Designing a minibinder against the RatA toxin

The binder covers a surface made of a helix, portions of strands and neighbouring loops on RatA, the ribosome-associated toxin of the RatAB toxin-antitoxin module from Nocardiopsis aegyptia. It is 66 residues long and meets this surface with two helices. All structures and binding changes here are computed predictions, not measurements.

Target sequence: MPTVTTSHTSGASPEEVWEALLDSESYAGYMDEVREIKVISWEGDRRVSRWSVLLKGSELEWEEEESIDTARKRIDFHQTEGDLAYFTGYWQVTAVPEGTNAQLHVEFDIGIPMMSDMLNPVAARALEDNSQAILRRLGTRARDASEVGK

Starting binder: SAPRMIYRFNKLLGGFKGQQTEKIDYALEQGIINEEQKAELLKEVEAEAAVIDAVFYVKLAEYLAQ

Backbone model:
């Protein structure tokens, strides 16, 4: 099962990064990679969201169930319905000496079994590029929100 | 199902072509290649995509015959 792990360290505080991470419906306003996110339901630590992202010009859509652990600053997620056959992973926010590291880990199956050897590396690189951009924009947003709040 | 696999494949093939086009555009912007070299590389991307497309439909037919 192919996996992609990416991370980004920013100067924002863990709390600022965590708040930006949770505000997923705002992503489309400042991330070119995200077309739309809609929170369908949110009850306690369980959230259901529908995502639409642009992957190298192609739209990828899915719905995911999220388990939110505020004490750990972690979100575990898995696709319940979507364009890929399998999509699961986690976001992890961690305090570091330079500020805050945000990590995104995904495991996926493209659902074209006869083409997986050829297409898995292509899909993995595209997901890695998008994930890195998303994490960078998240860190910038968290920093900017902190500056505005003074 | 075959319609769903075709749908997924077309999205991924579009992503492949976009990925290569971005690399080519960046190389041109950085002065690594010129416009003539860009045109040749874009032709190679289309040729590779056509091969991948043909391979997909052959493999899909074999998969469905089982």
């Amino acid at each position: 099962m192919p996996t992609v792990t990416t991370s980004h360290t920013s100067g924002a505080s863990p709390e600022e990064v965590w708040e930006a991470l949770l505000d997923s419906e705002s992503y489309a306003g400042y991330m070119d990679e995200v077309r739309e996110i809609k929170v369908i339901s949110w009850e306690g630590d369980r959230r259901v969201s529908r995502w639409s992202v642009l992957l190298k010009g192609s739209e990828l859509e899915w719905e995911e169930e999220e388990s939110i652990d505020t004490a750990r600053k972690r979100i575990d997620f898995h696709q319940t319905e979507g364009d890929l056959a399998y999509f699961t992973g986690y976001w992890q926010v961690t305090a570091v000496p330079e500020g805050t590291n945000a990590q995104l880990h995904v495991e996926f199956d493209i659902g074209i079994p006869m083409m997986s050897d050829m297409l898995n590396p292509v899909a993995a690189r595209a997901l890695e590029d998008n994930s890195q951009a998303i994490l960078r924009r998240l860190g910038t947003r968290a920093r900017d929100a902190s500056e505005v709040g003074k | 199902s075959a319609p769903r696999m075709i749908y997924r494949f077309n999205k991924l093939l579009g992503g492949f072509k976009g990925q290569q086009t971005e690399k080519i555009d960046y190389a041109l912007e950085q002065g690594i290649i010129n416009e003539e070299q860009k045109a040749e590389l874009l032709k190679e991307v289309e040729a590779e995509a056509a091969v991948i497309d043909a391979v997909f439909y052959v493999k899909l037919a074999e998969y469905l015959a089982q």

Each candidate is made from, and compared with, the parent sequence, meaning the best design so far. Mutations are always in the binder.

1. Problem: Phe16, in the first helix, rests against target Val122. Is leucine in place of Phe16 a gain, a loss or a wash? Solution: A predicted wash, so the parent sequence stays. Leucine also reaches Val122, suggesting that this contact needs no aromatic ring.

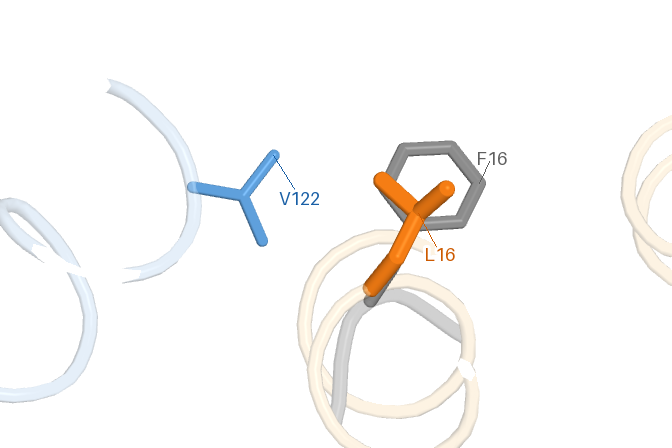
Leucine in place of Phe16 beside target Val122, with the old side chain gray, the new one orange and the target blue. Throughout, dashed lines are the polar contacts of just the one model drawn; the text follows the consensus of the predictions, so the two can differ.

2. Problem: Phe56, in the second helix, lies against target Ile112 and Met115. What is the expected outcome of leucine in place of Phe56? Solution: Probably much weaker binding, and phenylalanine stays. The candidate has no reliable modelled placement. The smaller leucine may cover this nonpolar loop poorly.

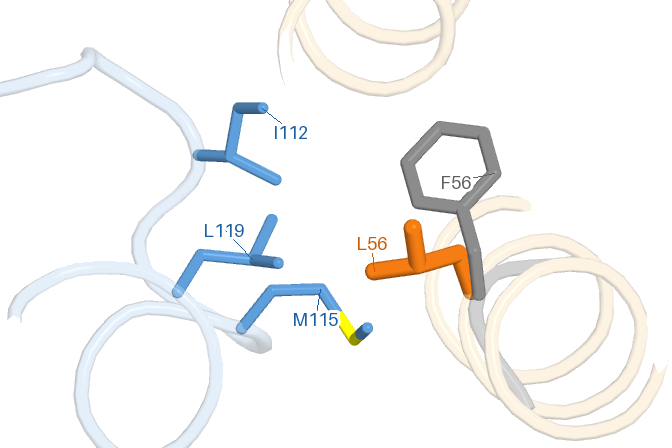
Leucine in place of Phe56, overlaid on the parent pose, with target Ile112, Met115 and Leu119.

3. Problem: Ile52, in the second helix, touches target Met118. Would you tag threonine in place of Ile52 as better, worse or a tie? Solution: Far worse in the prediction, so it is dropped. No dependable complex emerges. Threonine is shorter and carries a hydroxyl, probably a poor match for methionine.

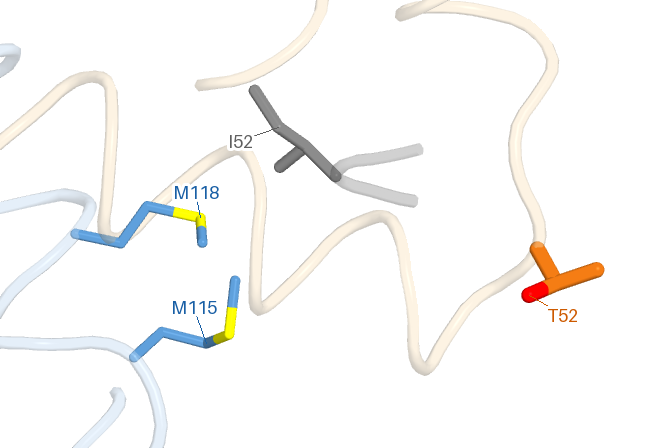
Threonine in place of Ile52, overlaid on the parent pose, with target Met115 and Met118.

4. Problem: In the first helix, Met5 contacts target Met114, and Glu22 forms a salt bridge with target Lys56. Does affinity improve with glycine in place of Met5 and glutamine in place of Glu22? Solution: No, predicted affinity drops sharply, and neither is kept. The binder's placement becomes uncertain. Glycine removes a nonpolar side chain and can loosen a helix, while glutamine removes a charge; either could be responsible.

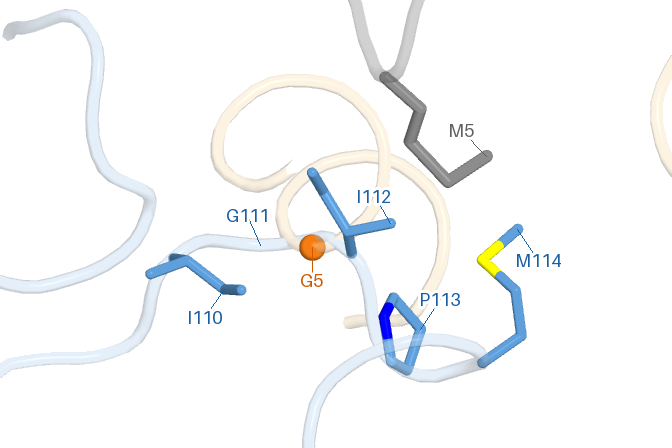
Glycine in place of Met5, overlaid on the parent pose, with target Ile110 through Met114.

5. Problem: Arg8, in the first helix, hydrogen-bonds to the backbone of target Asp83 and Gly111 and leans on Ala85, Gly111 and Ile112. In what direction, if any, would methionine in place of Arg8 move binding? Solution: Strongly upward, as computed, and this becomes the parent sequence. Met8 contacts target Asp83, Ile110 and Ile112. Binder Gln19 gains target Gly57, while binder Phe9, Leu12 and Gly15 lose contacts. Removing a bulky, charged group from a largely nonpolar site plausibly outweighs the lost hydrogen bonds.

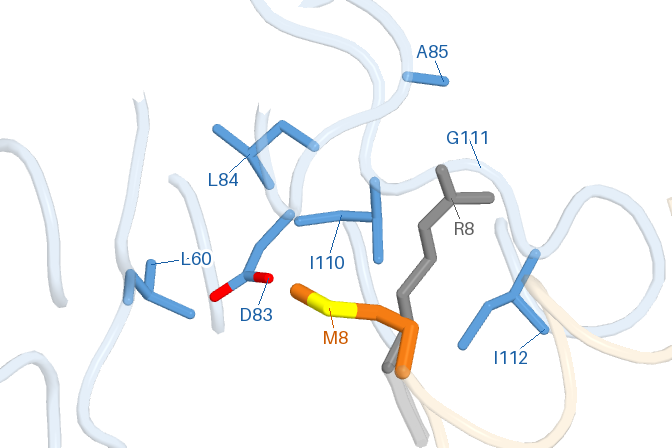
Methionine in place of Arg8, with target Asp83, Ala85 and Ile110 through Ile112.

6. Problem: Lys11, in the first helix, makes hydrogen bonds with target Ser58 and Glu59 and a salt bridge with Asp83. What is the net effect of isoleucine in place of Lys11? Solution: A net gain in predicted binding, carried forward. Ile11 rests on target Ser58. Binder Tyr7 bonds to the backbone of target Glu59, and binder Met8 and Leu12 reach target Leu60 and Ile110 respectively, though other contacts lapse. The benefit may come from this resettling of the helix.

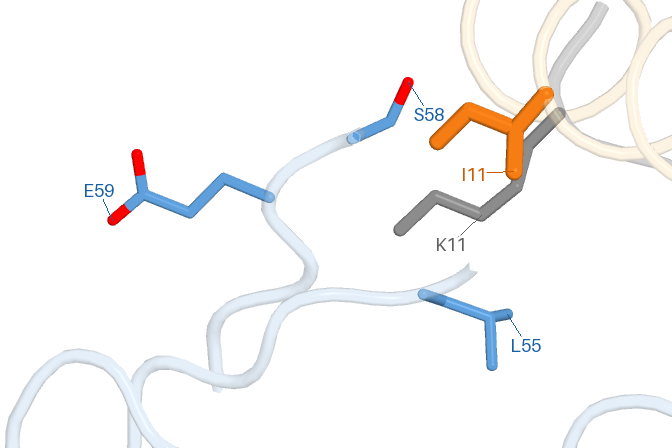
Isoleucine in place of Lys11, the old binder overlaid on the new pose, with target Leu55, Ser58 and Glu59.

7. Problem: Met5 sits against target Met114. Is glutamine in place of Met5 a gain, a loss or a wash? Solution: A large predicted loss, so methionine stays. Gln5 hydrogen-bonds to the backbone of target Gly111, while binder Phe56 parts from target Met114 and Met115. A polar bond seems a poor substitute for nonpolar contact with this loop.

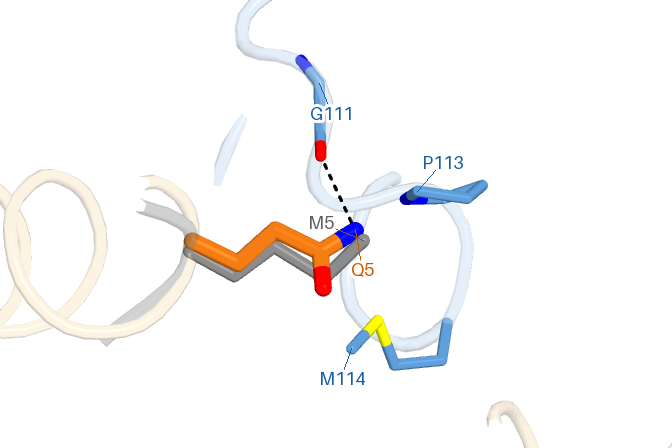
Glutamine in place of Met5, with target Gly111, Pro113 and Met114.

8. Problem: Phe56 now touches target Ile112, Met114 and Met115. What outcome do you expect from tyrosine in place of Phe56? Solution: Binding is expected to fall steeply, and the mutation is discarded. No trustworthy arrangement is found, but the added hydroxyl may crowd the loop or be buried without a partner.

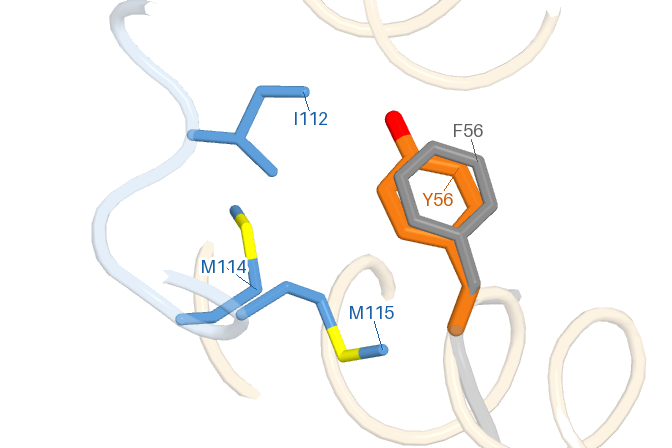
Tyrosine in place of Phe56, with target Ile112, Met114 and Met115.

9. Problem: Met8 nestles against target Leu60 and Asp83. Is phenylalanine in place of Met8 better, worse or a tie? Solution: Far worse, as modelled, and Met8 remains. The ring touches the same residues, but binder Arg4 loses its bond to the backbone of target Asp83, and binder Leu12 leaves target Ile110. The rigid ring may push its neighbours out of position.

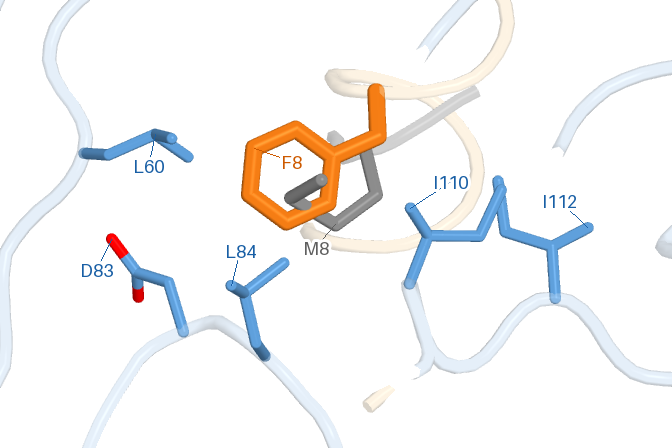
Phenylalanine in place of Met8, with target Leu60, Asp83, Leu84, Ile110 and Ile112.

10. Problem: Gln19, in the first helix, contacts target Val122 and Arg125 and hydrogen-bonds to the valine's backbone. Does arginine in place of Gln19 improve affinity? Solution: No, predicted affinity drops, and the parent sequence stands. Arg19 gives up those contacts and sits near Arg125, where the positive charges probably repel.

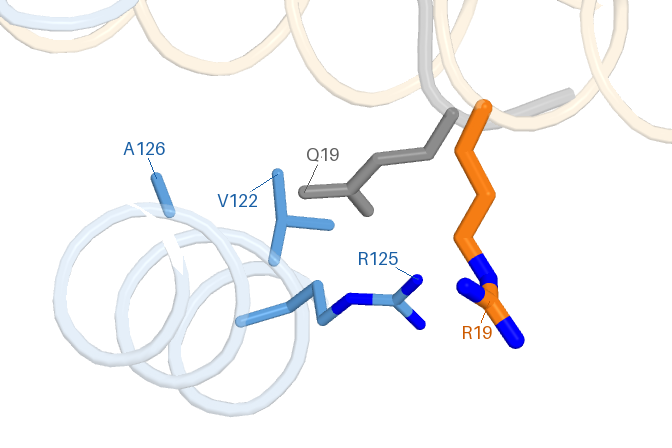
Arginine in place of Gln19, with target Val122, Arg125 and Ala126.

11. Problem: Met5 lies on target Met114. Which way, if any, would arginine in place of Met5 move binding? Solution: Far downward in the prediction, so it is set aside. The complex cannot be modelled with confidence. A charged group probably suits this nonpolar loop poorly, echoing the glutamine result.

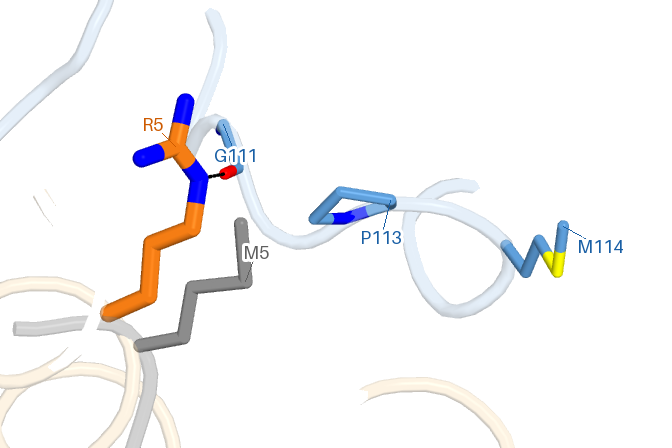
Arginine in place of Met5, with target Gly111, Pro113 and Met114.

12. Problem: Phe16 now covers target Met118 and Val122. What is the net effect of glutamate in place of Phe16? Solution: A large net loss in computed binding, and Phe16 stays. No convincing docked structure results. Burying a carboxylate against the nonpolar face of the target helix is likely costly.

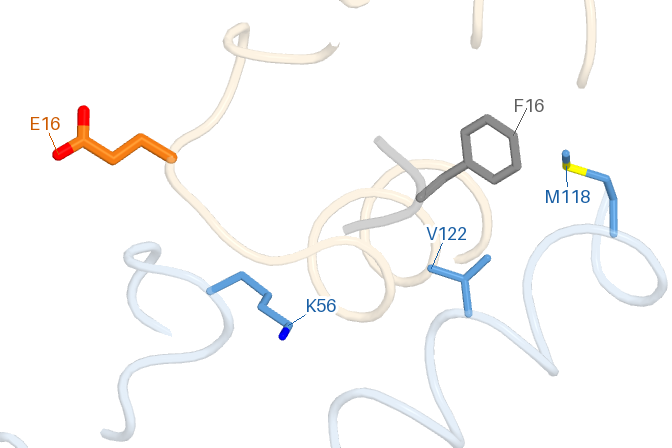
Glutamate in place of Phe16, overlaid on the parent pose, with target Lys56, Met118 and Val122.

13. Problem: Ile11 touches target Ser58, and Phe16 touches target Met118 and Val122. With serine in place of Ile11 and isoleucine in place of Phe16, is it gain, loss or wash? Solution: A heavy predicted loss, and both are dropped. Ser11 only grazes Ser58, Ile16 retains just Val122, and binder Gln19 loses its hold on the target helix. Reduced nonpolar coverage may be the cause, but the two mutations' effects cannot be separated.

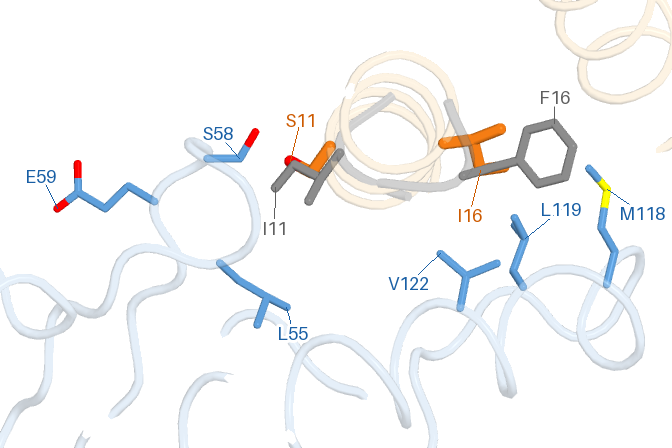
Serine in place of Ile11 and isoleucine in place of Phe16, with target Ser58, Met118 and Val122.

14. Problem: Gly15, in the first helix, scarcely reaches target Lys56 and Val122. What is the expected outcome of valine in place of Gly15? Solution: Improved binding is predicted, giving a new parent sequence. Val15 presses against target Leu55, Lys56 and Val122, although binder Tyr7 loses its bond to target Glu59. Valine appears to fill a gap between the target's strand and helix.

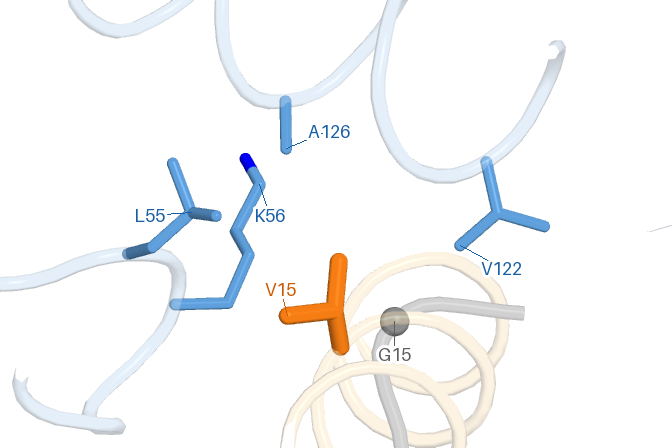
Valine in place of Gly15, with target Leu55, Lys56, Val122 and Ala126.

15. Problem: Met8 now contacts target Leu60, Asp83, Leu84 and Ile112. How would you tag alanine in place of Met8: better, worse or tie? Solution: A predicted tie, so methionine is retained. Ala8 touches only Ile112, but binder Ile11 reaches target Leu60, and the backbone of binder Val15 bonds to target Ser58. These contacts may compensate, and the earlier gain here probably owes more to removing arginine than to adding methionine.

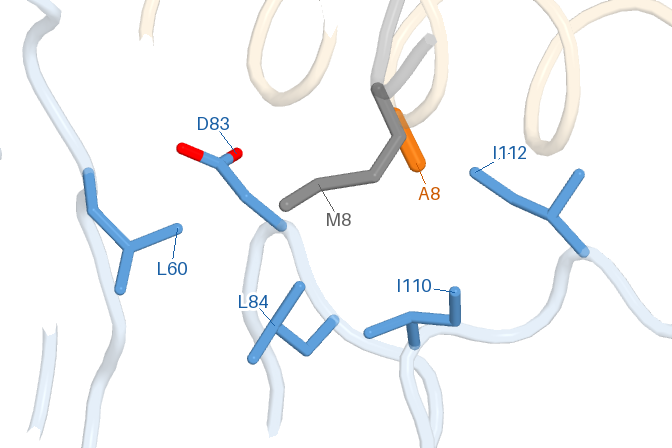
Alanine in place of Met8, with target Leu60, Asp83, Leu84, Ile110 and Ile112.

16. Problem: Gln19 touches target Lys56 and bonds to the backbone of Val122, while Lys59, in the binder's second helix, rests on target Met114 and Met115. Could you say whether leucine in place of Gln19, with arginine in place of Lys59, improves affinity? Solution: Yes, predicted affinity improves, and both are kept. Leu19 lies against target Lys56, Val122 and Arg125. Arg59 touches target Met114, hydrogen-bonds to its backbone and forms a salt bridge with target Asp117. The nonpolar contact, the charge pairing or both could explain the gain.

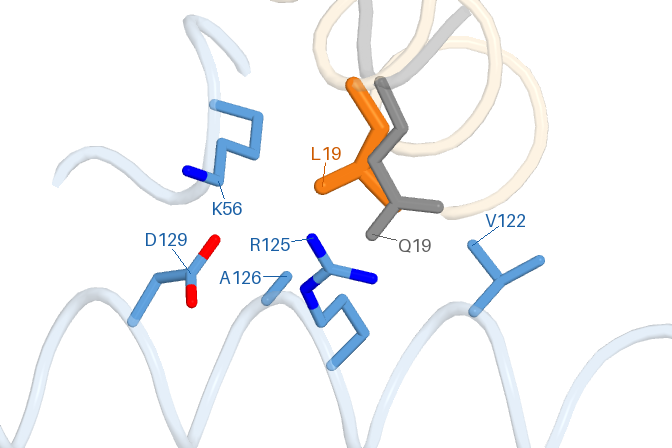
Leucine in place of Gln19, with target Lys56, Val122, Arg125, Ala126 and Asp129.

17. Problem: Tyr63, in the second helix, covers target Pro113 and Met114. In what direction, if any, would lysine in place of Tyr63 move binding? Solution: Predicted binding stays about level, and the parent sequence is unchanged. Lys63 keeps only the Met114 contact, suggesting that the ring's contact with Pro113 adds little.

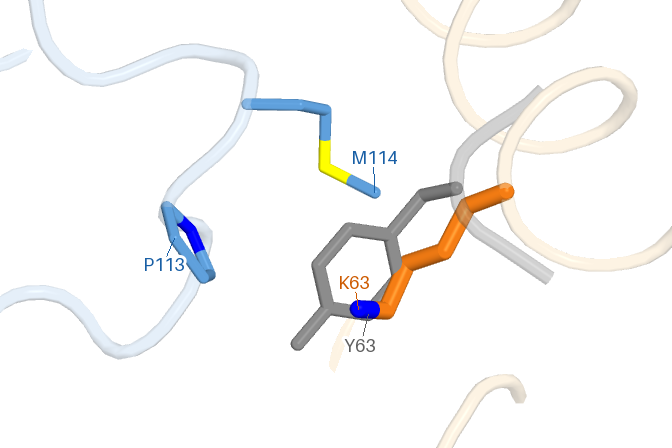
Lysine in place of Tyr63, with target Pro113 and Met114.

The best design is candidate 16, which differs from the start by carrying Met8, Ile11, Val15, Leu19 and Arg59. Its predicted binding is far better than that of the starting design, and its interface is modelled with confidence.

Final binder: SAPRMIYMFNILLGVFKGLQTEKIDYALEQGIINEEQKAELLKEVEAEAAVIDAVFYVRLAEYLAQ

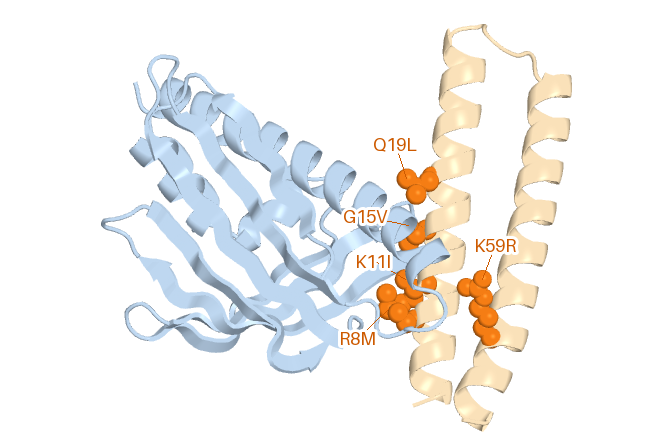
The whole final complex, with the target pale blue, the binder pale orange and the side chains that differ from the start as orange spheres.

The predictions favor a largely nonpolar binder face with polar contacts around it. Against the target stretch from Ile112 to Met118, they favor Met5, Ile52 and Phe56. Position 56 looks especially particular, as neither leucine nor tyrosine serves.

Along the binder's first helix, they favor methionine or alanine at position 8, isoleucine over lysine at 11, valine over glycine at 15, and phenylalanine or leucine at 16. Binder Leu19, beside target Val122, and binder Arg59, beside target Asp117, are supported only as a pair. In the final model, binder Arg4 also bonds to the target backbone from Gly82 to Leu84, and binder Glu22 pairs with target Lys56, though neither is tested alone. Position 63 accepts tyrosine or lysine.

The predictions argue against polar or charged side chains at binder position 5, threonine at 52, arginine or phenylalanine at 8, a negative charge at 16, and a positive charge at 19 next to target Arg125.